Side-chain replacements in a minibinder against an anti-sigma factor antagonist

The surface covered by this binder is mostly one face of a helix in an anti-sigma factor antagonist from Actinokineospora, together with a neighboring strand and part of another helix. Alanine, threonine and valine make up its middle, with arginines and aspartates around the edges.

Target sequence: MGPVPPRMGIRHDRTGAGGAEVPVLRLRGDIDLATRQTVDAALTVRLSRGPRLLVVDLTHVGFVGACGLTLLADAQRRARGDGGRVAVACCAPPVLRAMEVSSLLDEIAPYASVADALAANPGVSVPEQRGY

Starting binder, 82 residues: MSVEELVEEGLRAEEPYKEIVREGKRRGLSPDEIVEALFRASRKLRDERAGRHIAEALAEVYGDDEESIERALLAWARMDAQ

Predicted complex (target, then binder):
Amino acid sequence: MGPVPPRMGIRHDRTGAGGAEVPVLRLRGDIDLATRQTVDAALTVRLSRGPRLLVVDLTHVGFVGACGLTLLADAQRRARGDGGRVAVACCAPPVLRAMEVSSLLDEIAPYASVADALAANPGVSVPEQRGY
Amino acid sequence: MSVEELVEEGLRAEEPYKEIVREGKRRGLSPDEIVEALFRASRKLRDERAGRHIAEALAEVYGDDEESIERALLAWARMDAQ
Repeated sequence: MGPVPPRMGIRHDRTGAGGAEVPVLRLRGDIDLATRQTVDAALTVRLSRGPRLLVVDLTHVGFVGACGLTLLADAQRRARGDGGRVAVACCAPPVLRAMEVSSLLDEIAPYASVADALAANPGVSVPEQRGY
Repeated sequence: MSVEELVEEGLRAEEPYKEIVREGKRRGLSPDEIVEALFRASRKLRDERAGRHIAEALAEVYGDDEESIERALLAWARMDAQ
């Protein structure tokens, strides 16, 4: 085995419009057996905060194996259980095809971009102050 | 108590990561020592859900200190990729 290349890029980011920031988990590389533990940990860090919306950015991910698809769907179910939502951004045709073949496309329901995910979920901002 | 002893006690428990955090705190080990024990335990267990368990344990060790949690997670990920 030669030098071990970076297997997964992970960046925790925040973005949004108006007065609230939406956490964005940006992933780069492939999601497979070698990287799934790292991705699961990164998702868990964000989900433990109980966000109303977490955007998982896969637009720079070229491959997602079956274990990765299950992980994404599980993250969405965990978020719904806490009253929140995980929105997945994905545009690579092989990744979209993998979702379809695994019968998870409708459950994951990816957006084409992070911007599309945010636009589709505009009401999930957390008010900074309650004037009521 | 030493990190090695904490790892050994954790590995005997039904929930090793939770036990390491609980016992490490009870015995007064530093956050760094507890995290080292968590990492060593994860290498020995080869747990299918180690990433989730490590993330949960780190949150318990560091609380709201997101910078420390993210730094430790990246260190764990680098170790786990080997």

At the start, the binder's fourth and fifth helices lie against the target from Gln37 to Val45, with salt bridges on either side. The structures, and every effect on binding described here, come from computer prediction and have not been measured. Each mutant is made from the running best, initially the starting binder, and compared with it.

1. With aspartate in place of Glu56, in the binder's fourth helix, predicted binding is reduced. Glutamate rests against target Thr44, which aspartate hardly reaches. The charge is the same, so the missing methylene group, and the packing it supplies, is the likely cause. Glu56 stays.

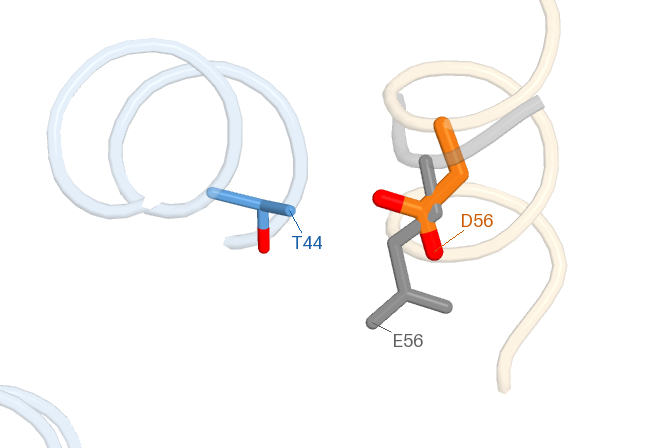
Aspartate in place of binder Glu56 beside target Thr44, with the old side chain gray, the new one orange and target residues blue. Each close-up shows one of several predicted models, with close polar atoms joined by dashes; the text counts only contacts that most of the models share.

2. Aspartate in place of Glu66, early in the fifth helix, has a strongly negative predicted effect. Glutamate forms salt bridges with target Arg14 and Arg49, whereas the mutant cannot be placed reliably on the target. A shorter side chain may hold its charge poorly for these arginines, although the uncertain structure cannot confirm this. The replacement is dropped.

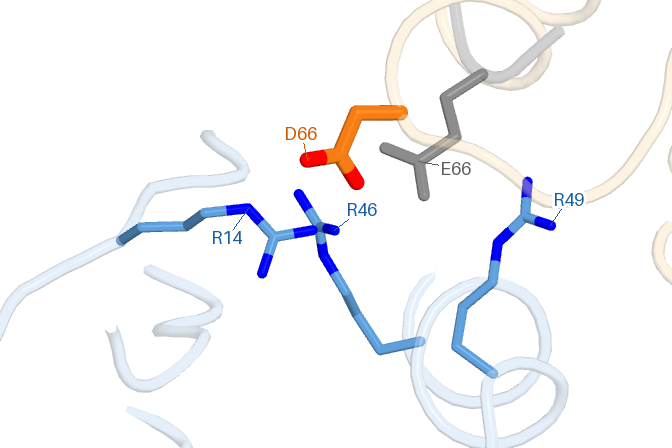
Aspartate in place of binder Glu66, overlaid on the earlier design's pose, with target Arg14, Arg46 and Arg49.

3. The mutant with histidine in place of Ala55, in the fourth helix, is predicted to bind far more weakly. Alanine fits against target Ala41 and Thr44; with histidine, no dependable arrangement of the complex emerges. The helices probably approach too closely here to admit a ring. Alanine is retained.

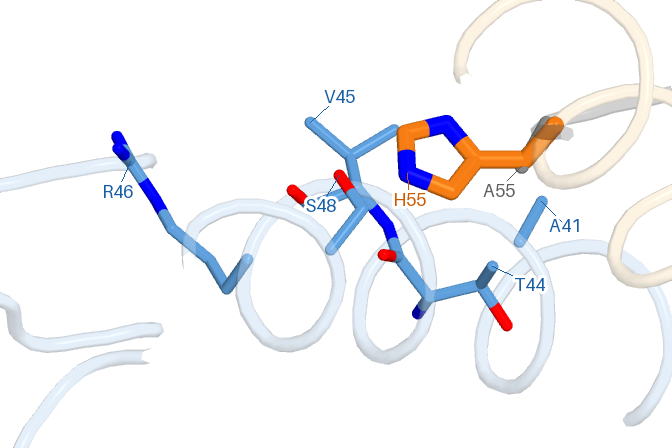
Histidine in place of binder Ala55, superimposed on the earlier design's pose, with target Ala41, Thr44 and Val45.

4. With lysine in place of Glu70, in the fifth helix, the modelled interaction gets weaker. Both side chains lie against target His12, but lysine brings a positive charge near target Arg46. Binder Glu66 also loses its salt bridge to target Arg14, and binder Leu73 shifts from target Ala41 to Val45. Repulsion at this arginine-rich edge is a plausible cause, and Glu70 is kept.

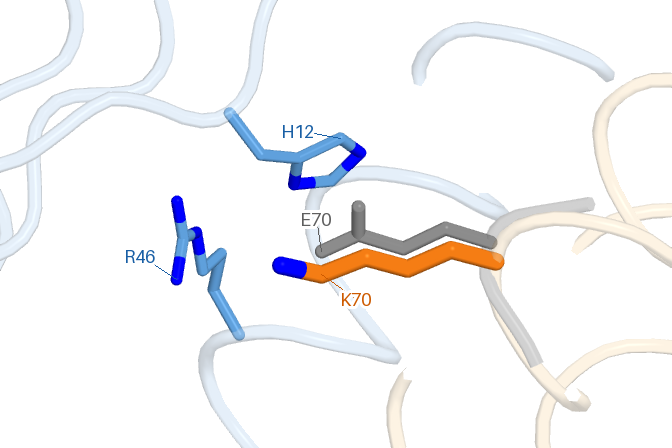
Lysine in place of binder Glu70, with target His12 and Arg46.

5. With aspartate in place of binder Arg49, in the loop before the fourth helix, predicted binding is improved. Either residue only grazes target Gln37, so direct contacts do not explain the gain. Aspartate may better suit the shape of this loop, which forms backbone hydrogen bonds to Gln37. This mutant becomes the running best.

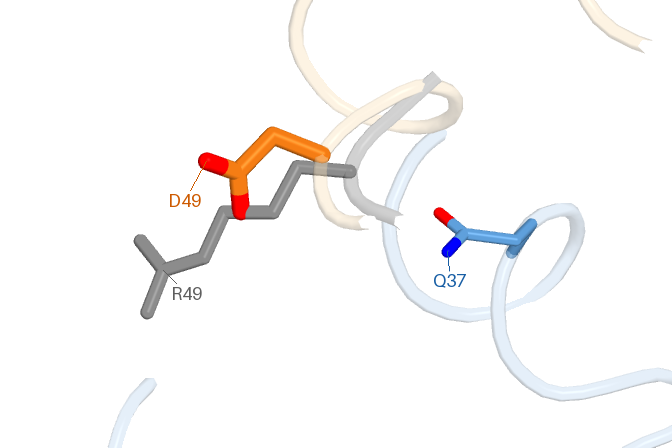
Aspartate in place of binder Arg49, near target Gln37.

6. Aspartate in place of Glu66, now alongside Asp49, makes the modelled interaction much weaker. In the running best, glutamate pairs with target Arg46 and Arg49 and also packs along the latter. The mutant again has no trustworthy bound position, so the altered loop does not make up for the shorter side chain. Glu66 remains.

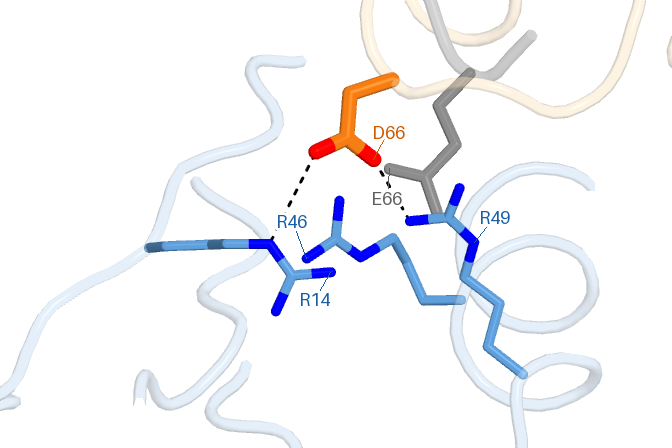
Aspartate in place of binder Glu66, with target Arg14, Arg46 and Arg49.

7. For threonine in place of binder Asp49, the predicted effect is negative. The faint contact with target Gln37 disappears, as do backbone hydrogen bonds from binder Glu48 to target Arg36 and Gln37, and from binder Ala50 to Gln37. New contacts, binder Ala59 with target Val45 and binder Gly63 with target Arg49, do not compensate. Threonine branches close to the backbone and may distort the loop. Asp49 is retained.

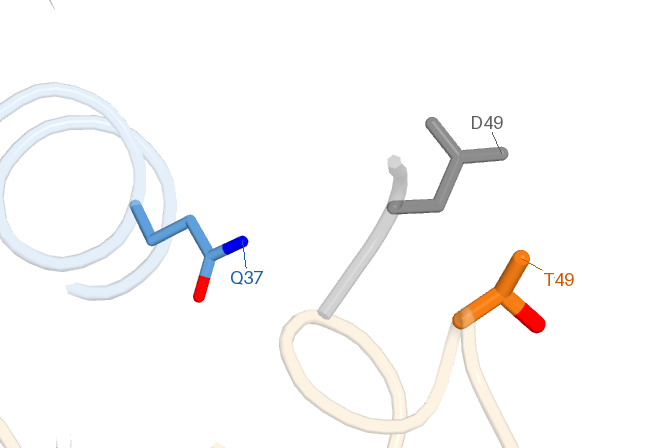
Threonine in place of binder Asp49, near target Gln37.

8. With valine in place of Glu66, the binder is predicted to bind more weakly. Valine still packs against target Arg49 but cannot form the salt bridges to Arg46 and Arg49. The penalty is smaller than with aspartate, so negative charge alone is not enough. Glutamate, which stays, probably contributes both a well-placed charge and a hydrocarbon stem for packing, and valine imitates only the stem.

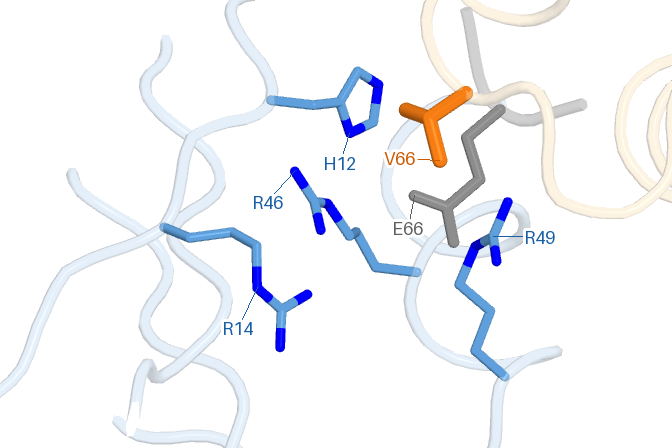
Valine in place of binder Glu66, with target His12, Arg14, Arg46 and Arg49.

9. This mutant has isoleucine in place of binder Arg52 and aspartate in place of binder Arg78, and predicted binding is greatly reduced. Arg52, in the fourth helix, ordinarily forms salt bridges with target Asp40 and Asp74, while binder Arg78, in the fifth, only brushes target Pro6. The mutant's placement is too uncertain to assign contacts. Losing the salt bridges is the likelier cause, but the replacements are not tested separately. Neither is kept.

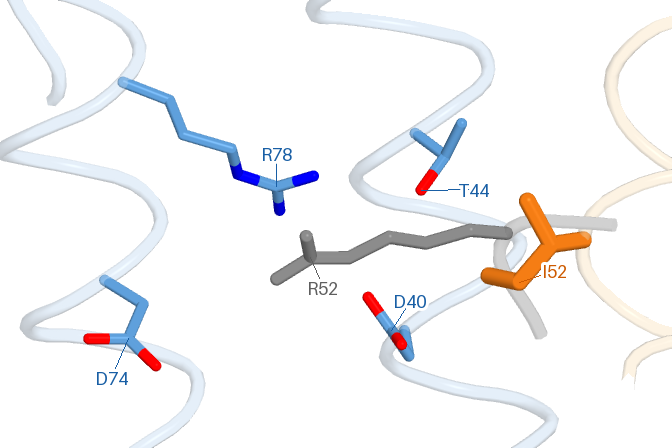
Isoleucine in place of binder Arg52, with target Asp40, Thr44, Asp74 and Arg78.

10. Methionine in place of binder Arg78 has a negative predicted effect. A marginal contact with target Pro6 gives way to packing on Pro3, and binder Asp49 gains a salt bridge to target Arg36. However, binder Leu73 leaves target Ala42, and binder Ala81 leaves target Arg7. The new contacts may be worth less than the lost packing. The running best keeps its arginine.

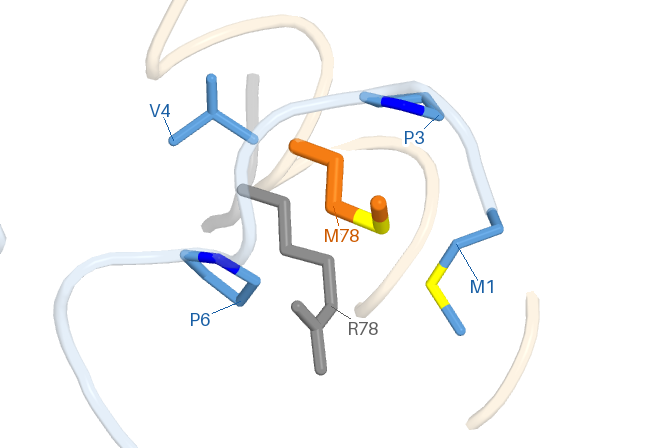
Methionine in place of binder Arg78, with target Met1, Pro3, Val4 and Pro6.

11. With glutamine in place of binder Leu74, in the fifth helix, the modelled interaction gets stronger. Leucine leans on target Ile10, whereas glutamine hydrogen bonds to that residue's backbone; an amide is a natural partner for exposed strand backbone. Hydrogen bonds also appear between binder Gly63 and target Arg49, and between binder Asp80 and target Thr38. Together these seem to outweigh lost packing by binder Glu70, Trp76 and Ala77. Gln74 is carried forward.

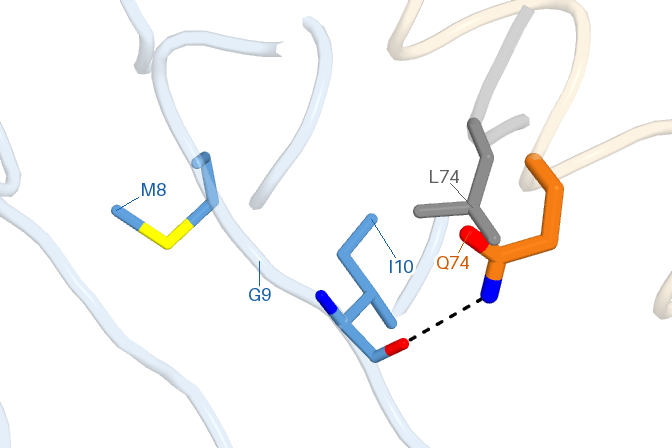
Glutamine in place of binder Leu74, with target Met8, Gly9 and Ile10.

12. The mutant with proline in place of Arg52 is predicted to bind much more weakly. Arginine pairs with target Asp40 and Asp74 and packs against Asp40, Thr44 and Arg78, despite sharing the charge of the last. Proline yields no credible bound arrangement. It cannot form salt bridges and may also disturb the fourth helix, so either effect could contribute. Arg52 stays.

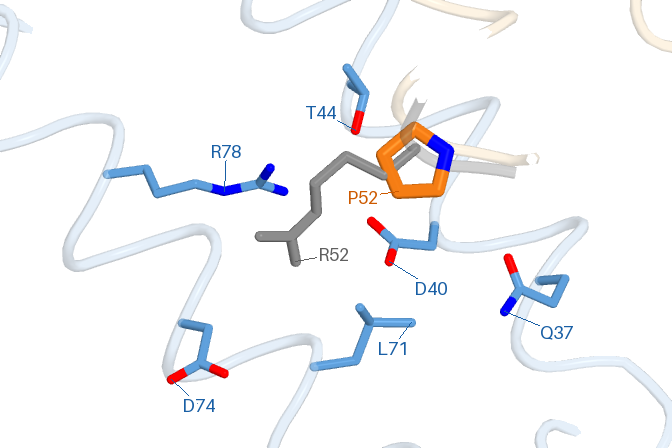
Proline in place of binder Arg52, with target residues including Asp40, Thr44, Asp74 and Arg78.

13. With glycine in place of Ala55 and methionine in place of Trp76, the binder is predicted to bind more tightly. Glycine only skims target Ala41, Thr44 and Val45, giving up alanine's closer packing. In the fifth helix, methionine keeps tryptophan's contact with target Thr38, adds a backbone hydrogen bond to it and reaches Ala41. Binder Asp49 no longer sits near the like charge of target Asp40, although binder Ala50 loses its hydrogen bond to Gln37 and Arg52 its packing on Asp40. Smaller side chains may let the helices settle differently, but neither replacement can be credited alone. Both enter the running best.

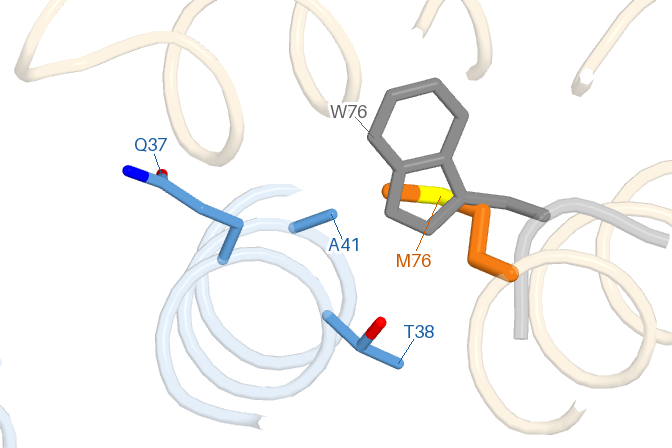
Methionine in place of binder Trp76, with target Gln37, Thr38 and Ala41.

14. Threonine in place of Met76 leaves predicted binding essentially unchanged. Threonine preserves the backbone hydrogen bond and packing at target Thr38 but does not reach Ala41. Binder Glu56 regains its contact with target Thr44, and binder Gln74 its hydrogen bond to target Ile10, both of which have lapsed in the running best. These changes may roughly cancel. Met76 is kept.

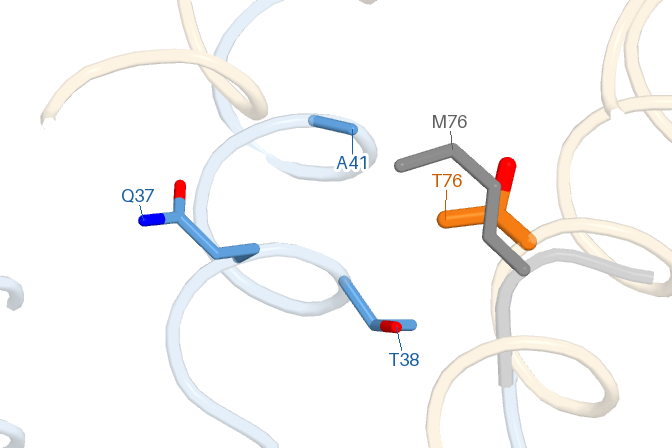
Threonine in place of binder Met76, with target Gln37, Thr38 and Ala41.

15. For asparagine in place of Asp49 together with isoleucine in place of Leu58, the predicted effect is about neutral. Asparagine, like aspartate, scarcely meets target Gln37. Isoleucine, in the fourth helix, packs on target Val45, which leucine only brushes; binder Ala59 also reaches Val45, and binder Ala81 meets target Arg7. The added packing brings no net gain, though opposing effects of the replacements cannot be excluded. Neither is adopted.

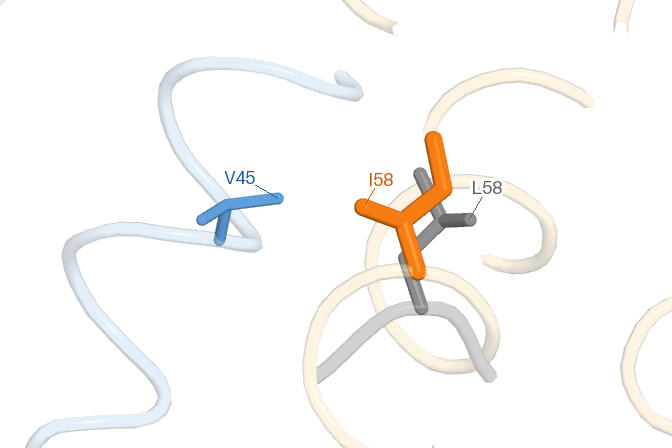
Isoleucine in place of binder Leu58, beside target Val45.

16. With glutamate in place of Asp49, predicted binding is about the same. Where aspartate lightly touches target Gln37, the longer glutamate approaches the like charge of target Asp40. Any repulsion appears mild, perhaps because a loop side chain has room to move. Asp49 stays.

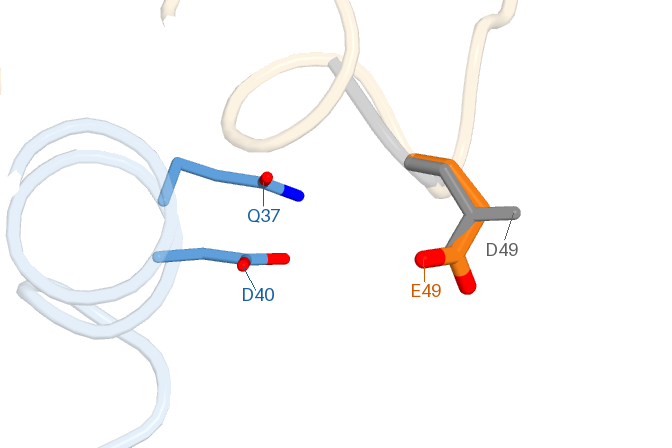
Glutamate in place of binder Asp49, with target Gln37 and Asp40.

The best design overall is mutant 13, which is predicted to bind far more tightly than the start. It carries aspartate in place of Arg49, glycine in place of Ala55, glutamine in place of Leu74 and methionine in place of Trp76.

Final binder: MSVEELVEEGLRAEEPYKEIVREGKRRGLSPDEIVEALFRASRKLRDEDAGRHIGEALAEVYGDDEESIERALQAMARMDAQ

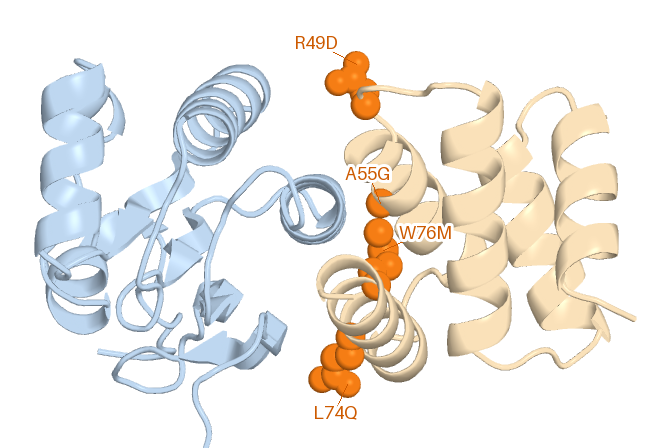
The whole final complex, with the target pale blue, the binder pale orange and side chains that differ from the start as orange spheres.

Against this target, the predictions favor long, complementary charged side chains on either side of the site: binder Arg52 for target Asp40 and Asp74, and binder Glu66 for target Arg46 and Arg49. Between them, binder Ile69 and Leu73 provide nonpolar cover for target Val45, Ala41 and Ala42, and position 55 is best kept small. At position 76, methionine and threonine serve about equally against target Thr38.

Hydrogen bonds complete the modelled interface, from the backbone of binder Glu48 and Gly51 to target Gln37, from binder Gly63 to target Arg49, and from binder Asp80 to target Thr38. Glutamine is favored over leucine at binder position 74, although its bond to the target strand comes and goes. Binder position 49 accepts aspartate, glutamate and possibly asparagine, while arginine and threonine fare worse. The predictions also argue against shortening Glu56 or Glu66, giving up the charge of Arg52 or Glu66, and placing histidine at binder position 55, lysine at 70 or methionine at 78.